# Mutating a nanobody against ribonuclease VapC

The target was ribonuclease VapC from an unclassified Opitutaceae bacterium.

Target sequence: MSYMPDTNALSAYMRGDHAGLRRRMQAAFPELCLSVIVLAEREFGVTKGTSESARLRLAELASLLPVEPWTREDAHHYAAIRHDLESKGQGIGPLDTLIAAQARRLGATLVTRNIREFGRVDGLQVVNWQD

Starting nanobody, numbered sequentially along the chain: QVQLVETGGGLVQPGGSLRLSCTASGFTDDFLFSTWYRQAPGKQRELVAVINASGNKSNYTDSVRGRFTISRDNTKNMVYLQMNSLKPEDTAVYYCNVLFDDSWGQGTQVTVSS

A model of the two together, with the target as the first chain:
């Protein structure tokens, strides 16, 4: 069982202002992994910002946690998820669809506060550690 | 409020060793990564080594891998950096951080010169 935080959850963890989220991520540390899509979004945030603390914390996380690459198999999950959701008029954002595909391919539980949108994805387990 | 004090720096010849210590007061150890950073003159502060709260997983920047060892003693709220096979390019002020915030100690100077 692995846990994959979405961009929002990872950002909240990096700020350090949510003790419950921090406790749960620490307890699950051996089972945490990082989506390369989430990492890309955080790298962009660090690049456009001026916070030394954010840059250093991202470096810490990226050095300790496995970063899961995007693969051909993820592309198959992506296409299936996108088709299913669009056919129902229930599409989610394009980056969120990539993250969902990766989490589903890995059998990882996605850590997110956006339970309503990610909950639309068949075969994806989700958990909210922020609320 | 966490207060950080780095000690153990000094002047050393190439190939020598130093052991840095980080003492924290006000420290909680529930959720902290403990890290060592360094800053050479004119450069950004950079990650050197990181260790998780339980002390069983660590990683290093490539330039120090195999030469430096980070460790922690949670009963004493101490984090250490054992530095072996020191090189002139390791010359910097070294800082620890045991919390996610922008507070920094004074650091400890490490100077490696022939």
């Amino acid at each position: 069982m692995s846990y994959m935080p979405d961009t929002n959850a990872l950002s909240a963890y990096m700020r350090g202002d949510h003790a419950g989220l921090r406790r749960r991520m620490q307890a699950a540390f051996p089972e945490l992994c990082l989506s390369v899509i989430v990492l890309a979004e955080r790298e962009f945030g660090v690049t456009k910002g001026t916070s030394e603390s954010a840059r250093l914390r991202l470096a810490e996380l990226a050095s300790l946690l496995p970063v899961e690459p995007w693969t051909r198999e993820d592309a198959h999950h992506y296409a299936a998820i996108r088709h299913d959701l669009e056919s129902k008029g229930q599409g989610i954002g394009p980056l969120d669809t990539l993250i969902a595909a990766q989490a589903r391919r890995l059998g990882a539980t996605l850590v997110t506060r956006n339970i309503r949108e990610f909950g639309r994805v068949d075969g994806l387990q989700v958990v909210n550690w922020q609320d | 409020q966490v207060q950080l004090v780095e000690t153990g720096g000094g002047l050393v010849q190439p190939g020598g060793s130093l052991r840095l210590s980080c003492t924290a007061s006000g420290f909680t150890d529930d959720f902290l990564f403990s890290t060592w950073y360094r800053q050479a003159p004119g450069k950004q502060r950079e990650l050197v080594a990181v260790i998780n709260a339980s002390g069983n997983k660590s990683n290093y920047t490539d330039s120090v891998r195999g030469r430096f060892t980070i460790s922690r003693d949670n009963t004493k709220n101490m984090v250490y950096l054992q530095m072996n096979s020191l090189k002139p390019e390791d010359t910097a002020v070294y800082y620890c951080n045991v919390l996610f915030d922008d507070s920094w100690g004074q650091g400890t100077q490490v100077t490696v010169s022939s």

All structures and binding effects described here were computed, not measured.

## Round 1: p.Phe33Leu + p.Phe100Tyr

The binder's Phe33, in CDR1, lay against target Phe29, Leu61 and Leu64, and its Phe100, in CDR3, against Tyr13 and Arg57. Predicted affinity held level, and the starting design stayed. Leu33 lost Leu61, while Tyr100 lost Tyr13 but gained a backbone hydrogen bond to Arg57, perhaps in compensation.

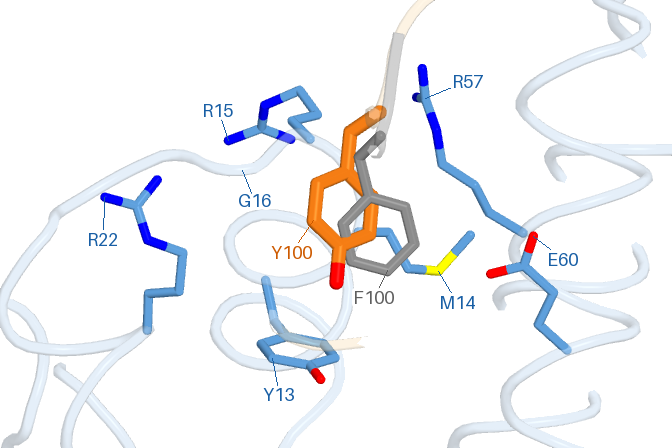
Close-up of p.Phe100Tyr (old side chain gray, new orange) with target residues including Tyr13 and Arg57 (blue). Throughout, dashed lines are the polar contacts of just the one model drawn; the discussion ignores those that don't recur across predictions.

## Round 2: p.Phe31Glu + p.Leu32Lys + p.Leu99Phe

In CDR1, Phe31 grazed target Gln26 and Leu32 had no stable partner; in CDR3, Leu99 made a backbone hydrogen bond to Arg57. The modelled interaction got stronger, and this became the best design so far. Phe99 now nestled against target Tyr13, Arg57 and Leu61. With Glu31 and Lys32 still peripheral, the new ring was the likeliest contributor, though it was not tested alone.

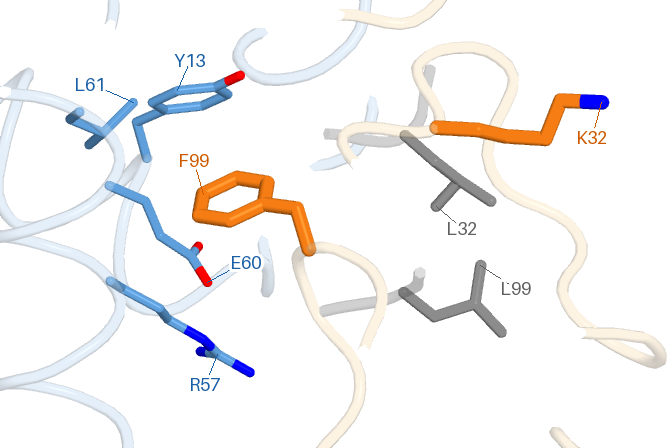
p.Leu99Phe + p.Leu32Lys with target Tyr13, Arg57 and Leu61, the old binder overlaid on the new pose.

## Round 3: p.Phe99Tyr + p.Asp101Gly

Phe99 rested on target Tyr13, Arg57 and Leu61, while neighbouring Asp101 only brushed Arg57. The pair was predicted to be harmless, without gain, and was not kept. Tyr99 retained only Tyr13 and Gly101 had no steady partner, losses that leave the even result unexplained.

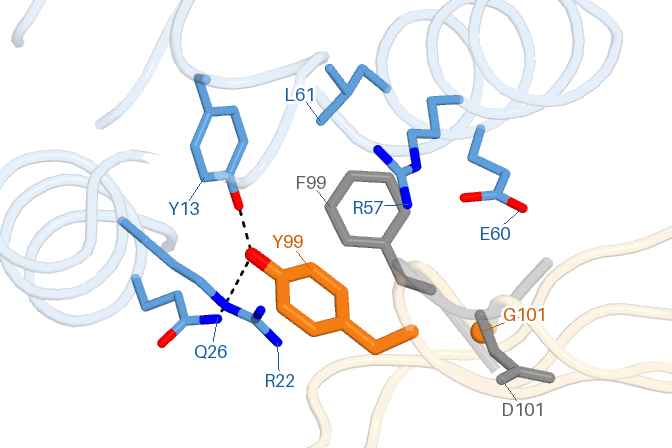
p.Phe99Tyr + p.Asp101Gly near target Tyr13, Arg57 and Leu61.

## Round 4: p.Lys32Gly + p.Phe100Trp

Lys32 had no stable contact, whereas Phe100 now touched target Tyr13, Gly16 and Arg22, its backbone bonded to Arg57. Predicted affinity rose, making this the best design so far. Trp100 kept those contacts, reached Gln26 and hydrogen-bonded to the Tyr13 backbone. The larger indole, with its NH donor, probably suited this partly polar site, although Gly32, skimming Gln26, may have contributed.

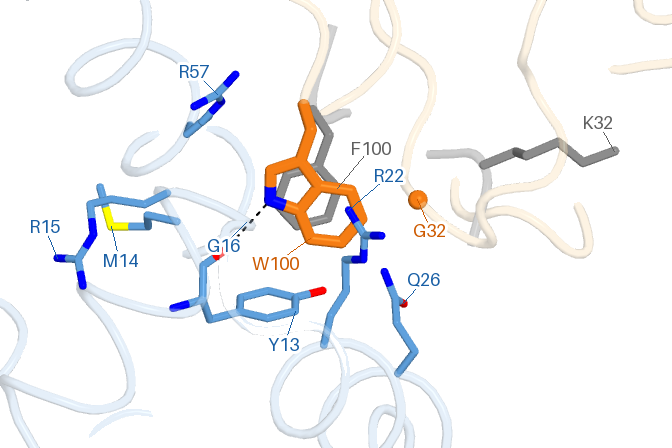
p.Phe100Trp + p.Lys32Gly with target Tyr13, Gly16, Arg22 and Gln26.

## Round 5: p.Asp30Tyr + p.Thr35Asn + p.Val50Leu

In CDR1, Asp30 grazed target Arg22, and Thr35 packed and hydrogen-bonded against Glu60; Val50, in CDR2, touched Glu60 and Leu64. The modelled interaction got much weaker, and the mutations were dropped. Tyr30 found no partner, and Asn35 kept only the hydrogen bond. Leu50 preserved its contacts, but longer side chains may have crowded Glu60.

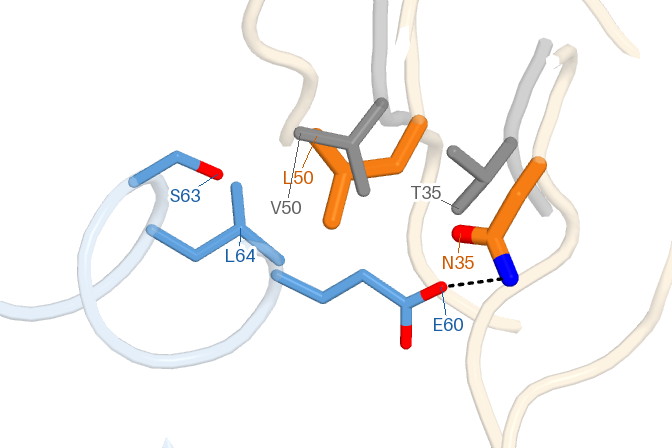
p.Val50Leu + p.Thr35Asn beside target Glu60 and Leu64.

## Round 6: p.Glu31Asp + p.Phe33Val

Glu31 leaned on target Gln26, and Phe33 covered the hydrophobic patch of Phe29, Leu61 and Leu64. Predicted affinity fell sharply, so neither mutation was retained. Asp31 hardly reached Gln26, Val33 missed Leu61, and framework contacts with target Glu52 and Arg55 were lost. The shorter side chains may have let the binder shift.

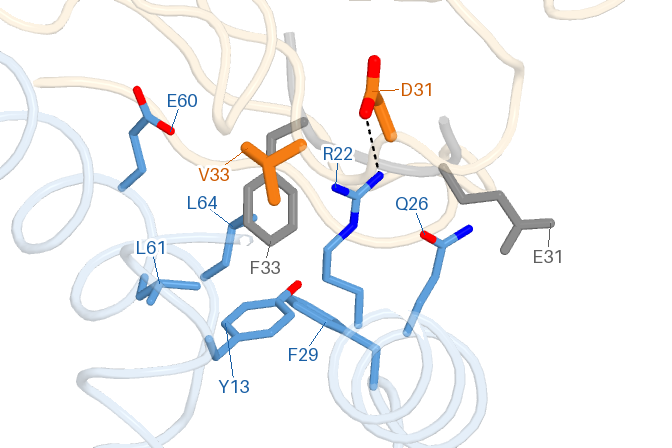
p.Phe33Val + p.Glu31Asp with target Gln26, Phe29, Leu61 and Leu64.

## Round 7: p.Gly32Asn + p.Ser58Asn

Gly32 skimmed target Gln26, and Ser58, in CDR2, skimmed Leu64. The modelled interaction was essentially unchanged, as was the best design so far. Both asparagines made the same glancing contacts, suggesting tolerant positions at the rim.

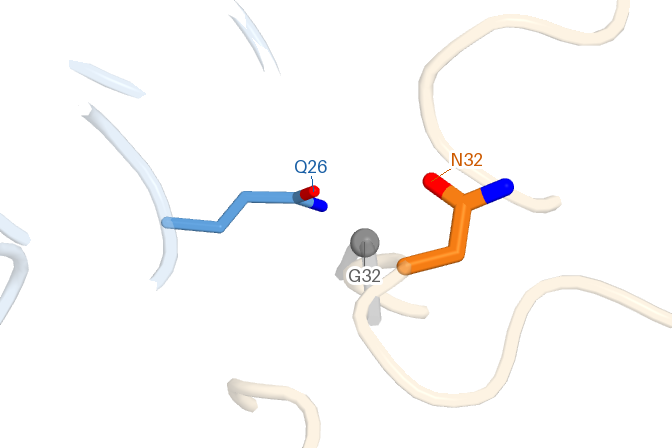
p.Gly32Asn beside target Gln26.

## Round 8: p.Asp30Glu + p.Phe33Gly + p.Phe99Leu

Asp30 brushed target Arg22 and Phe33 covered the hydrophobic patch. Phe99 by now lay against Tyr13, Arg57, Glu60 and Leu61, its backbone bonded to Arg57. This combination was predicted to be very harmful and was discarded. Glu30 and Gly33 made no lasting contact, and Leu99 only grazed Tyr13 and Glu60. Removing both rings probably left the central helical surface poorly covered.

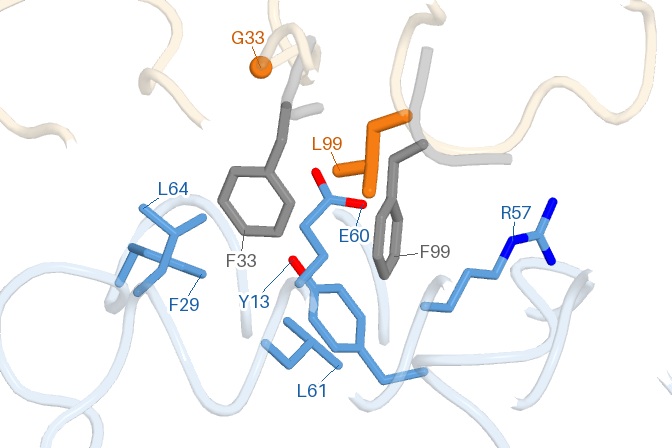
p.Phe99Leu + p.Phe33Gly with target Tyr13, Phe29, Leu61 and Leu64.

## Round 9: p.Phe33Leu + p.Phe99Trp

The binder's Phe33 and Phe99 shared target Leu61, with Phe99 also touching Glu60. Predicted affinity fell, and both phenylalanines stayed. Leu33 lost Leu61, while Trp99 hydrogen-bonded to Glu60 but gave up the backbone bond to Arg57. Some framework packing vanished too, perhaps because the bulkier indole displaced the binder.

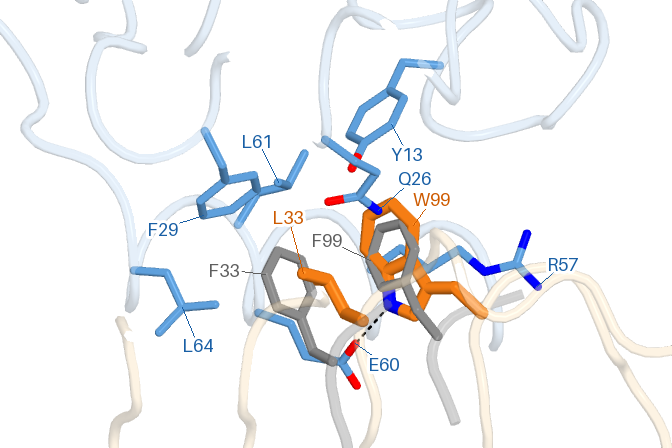
p.Phe99Trp + p.Phe33Leu near target Arg57, Glu60 and Leu61.

## Round 10: p.Asp29Phe + p.Phe33Leu + p.Phe99Met

The binder's Asp29, in CDR1, had no steady partner, while Phe33 and Phe99 flanked target Leu61. Predicted affinity barely moved, and the set was not adopted. The new phenylalanine stayed unengaged. Met99 held target Tyr13 and Arg57, and Leu33 covered the whole patch plus Glu60, so flexible hydrophobic side chains could apparently stand in for the rings.

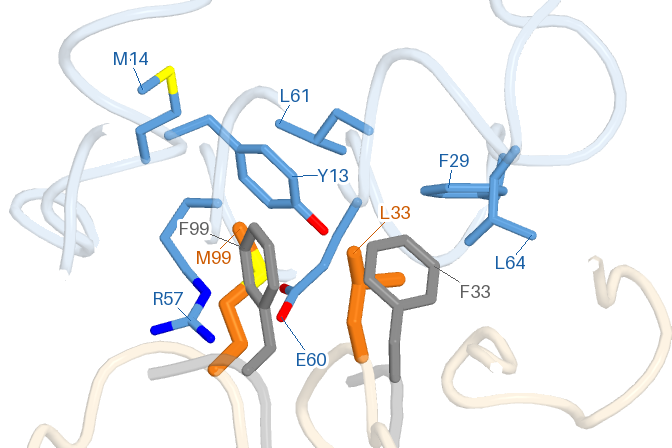
p.Phe99Met + p.Phe33Leu with target Tyr13, Phe29, Arg57 and Leu61.

## Round 11: p.Phe99Arg + p.Trp100Asn + p.Asp102Asn

In CDR3, Phe99 and Trp100 both packed against target Tyr13, and Asp102 formed a salt bridge with Arg57. The modelled interaction got weaker, and the mutations were set aside. Arg99 paired with Glu60 but sat near the like-charged Arg57, Asn100 disengaged, and Asn102 hydrogen-bonded to Ser53 and Arg57. These polar contacts seemingly could not replace the aromatic packing.

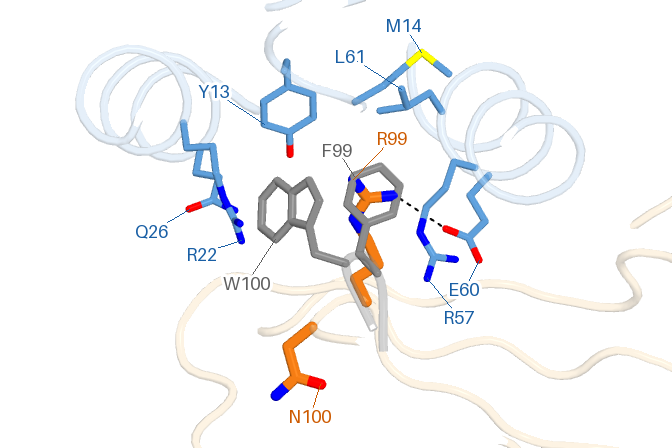
p.Trp100Asn + p.Phe99Arg with target Tyr13, Arg57 and Glu60.

## Round 12: p.Lys57Ile + p.Phe99Asp + p.Trp100Glu

The binder's Lys57, in CDR2, lay along target Leu64 and hydrogen-bonded to its backbone, while Phe99 and Trp100 gripped Tyr13 and Arg57. A steep fall in predicted affinity ruled this set out. Ile57 moved to target Pro30, Asp99 merely grazed Arg22, and Glu100 formed a salt bridge with it. Charge pairing was probably a poor exchange for the lost packing and hydrogen bonds.

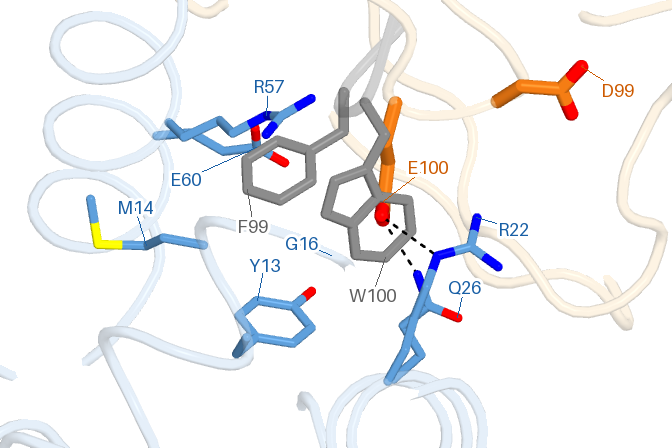
p.Trp100Glu + p.Phe99Asp with target Tyr13, Arg22 and Arg57.

## Round 13: p.Phe33Leu + p.Val50Leu + p.Ser58Met

Phe33, Val50 and, marginally, Ser58 converged on target Leu64. Together the mutations were predicted to be strongly harmful, and none was kept. Leu33 retained only Leu64, while the other positions kept their partners. Since Leu33 had been tolerated in rounds 1 and 10, suspicion fell on Leu50, shared with round 5, though contacts alone did not show why.

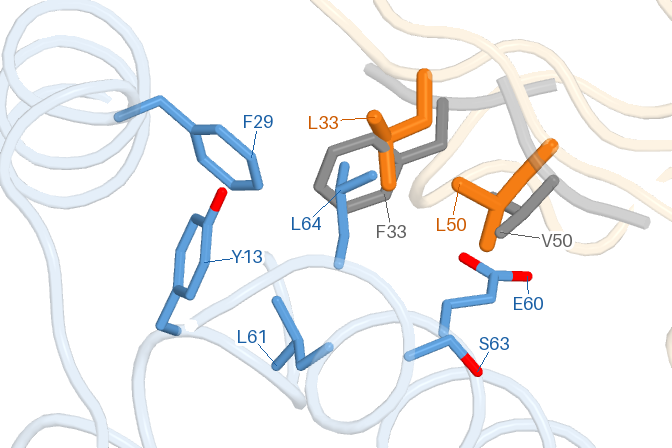
p.Phe33Leu + p.Val50Leu near target Phe29, Glu60 and Leu64.

## Round 14: p.Phe33Tyr + p.Phe99His

Phe33 reached target Phe29, and Phe99 sat snugly among Tyr13, Arg57, Glu60 and Leu61. The modelled interaction got weaker, so the best design so far stood. Tyr33 hydrogen-bonded to Glu60 but left Phe29, and His99 made only glancing contacts. The more polar rings presumably matched this largely hydrophobic surface less well.

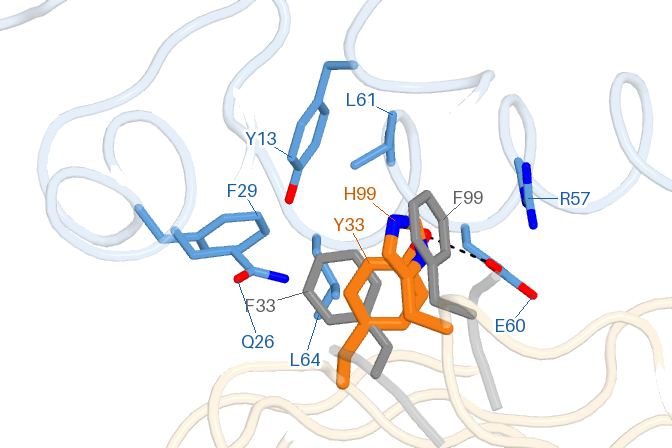
p.Phe33Tyr + p.Phe99His with target Phe29, Glu60 and Leu61.

## Round 15: p.Gly32Glu + p.Phe99Tyr

Gly32 brushed target Gln26, and Phe99 spanned from Tyr13 to Leu61. Predicted affinity fell, and the pair was dropped. Glu32 had no stable partner; Tyr99 added a hydrogen bond to the Arg57 backbone but lost Tyr13. Because Tyr99 was tolerated in round 3, the cost may have come from Glu32 or from the changed neighbours, including Trp100.

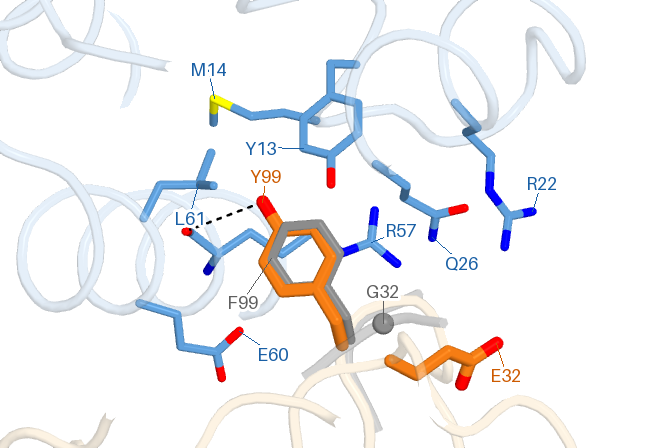
p.Phe99Tyr + p.Gly32Glu with target Tyr13, Gln26 and Arg57.

## Round 16: p.Gly32Lys + p.Phe33Leu + p.Asn52Arg

Gly32 skimmed target Gln26, Phe33 covered the hydrophobic patch, and Asn52, in CDR2, had no steady contact. These mutations were predicted to be harmful and went no further. Lys32 was unengaged, and Arg52 reached target Phe29 and Pro30. Leu33 kept only Leu64 and the binder's Phe99 slipped off Tyr13, so central losses probably outweighed the gain at the edge.

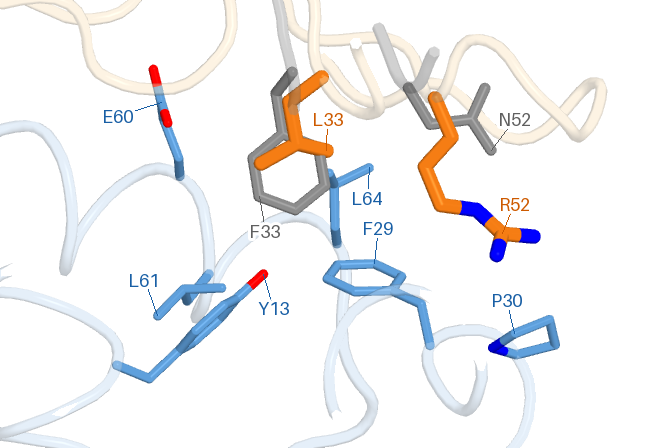
p.Phe33Leu + p.Asn52Arg near target Phe29, Pro30 and Leu64.

## Round 17: p.Phe33Trp + p.Asn59Gln

Phe33 occupied the patch around target Leu61, and Asn59, in CDR2, hydrogen-bonded to the Ser63 backbone. The modelled interaction got weaker, and neither mutation stayed. Trp33 added Tyr13 and a hydrogen bond to Glu60, but the binder's Thr35 lost its own bond to Glu60, and Gln59 lost the one to Ser63. The larger residues may have disturbed a close fit.

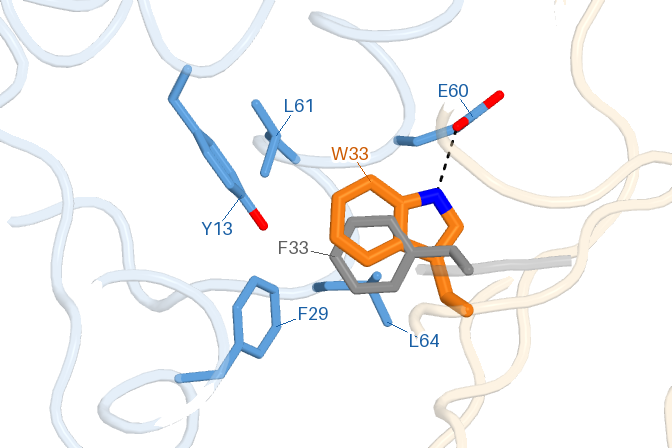
p.Phe33Trp with target Tyr13, Phe29, Glu60 and Leu61.

## Round 18: p.Phe99Arg + p.Trp100Phe

Phe99 packed on target Tyr13, Arg57, Glu60 and Leu61, while Trp100 stretched from Tyr13 to Gln26. Predicted affinity fell, and both original residues were retained. Arg99 found no stable partner, and Phe100 held only Tyr13 and Arg57, without the indole's hydrogen bond. Reduced packing at both positions was the likely cause.

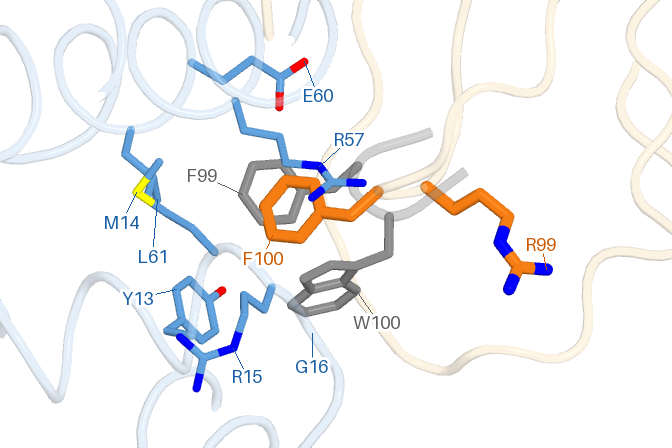
p.Trp100Phe + p.Phe99Arg with target Tyr13, Gly16 and Arg57.

## What this target wants from a binder

The best design overall came from round 4. It carried p.Phe31Glu + p.Leu32Gly + p.Leu99Phe + p.Phe100Trp relative to the start, with much higher predicted affinity and a confidently modelled interface.

Final sequence: QVQLVETGGGLVQPGGSLRLSCTASGFTDDEGFSTWYRQAPGKQRELVAVINASGNKSNYTDSVRGRFTISRDNTKNMVYLQMNSLKPEDTAVYYCNVFWDDSWGQGTQVTVSS

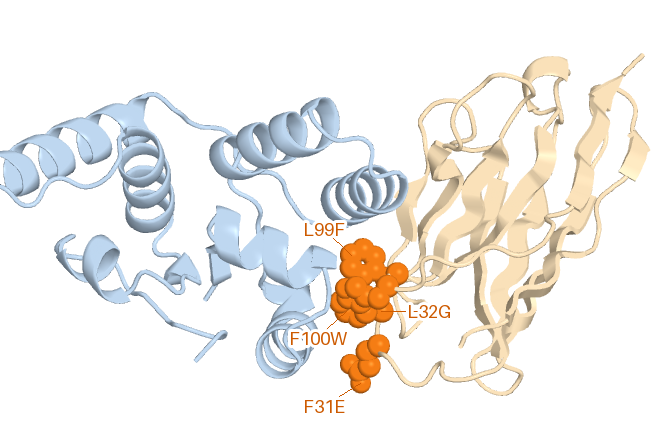
The final complex, with the target pale blue, the binder pale orange and side chains differing from the start as orange spheres.

The predictions favored hydrophobic, preferably aromatic, side chains at the centre of the binder: Phe33 on target Phe29, Leu61 and Leu64; Phe99 between Tyr13 and Leu61; and Trp100 across Tyr13, Gly16, Arg22 and Gln26. Leu33, Met99 and Tyr99 were tolerated only in some combinations.

Around that core, they favored compact Thr35 and Val50 against target Glu60, Lys57 and Asn59 bonding to the backbone of Leu64 and Ser63, and Asp102 paired with Arg57. The unmutated framework residues Tyr37, Gln44, Arg45, Leu47 and Trp104 supported the target helix from Glu52 to Glu60.

The predictions disfavored very small residues at binder position 33, tryptophan at 33 or 99, leucine at 50, and charged or small polar residues at 99 and 100, even when these made new salt bridges. Every round combined mutations, so each single-position preference remains an inference.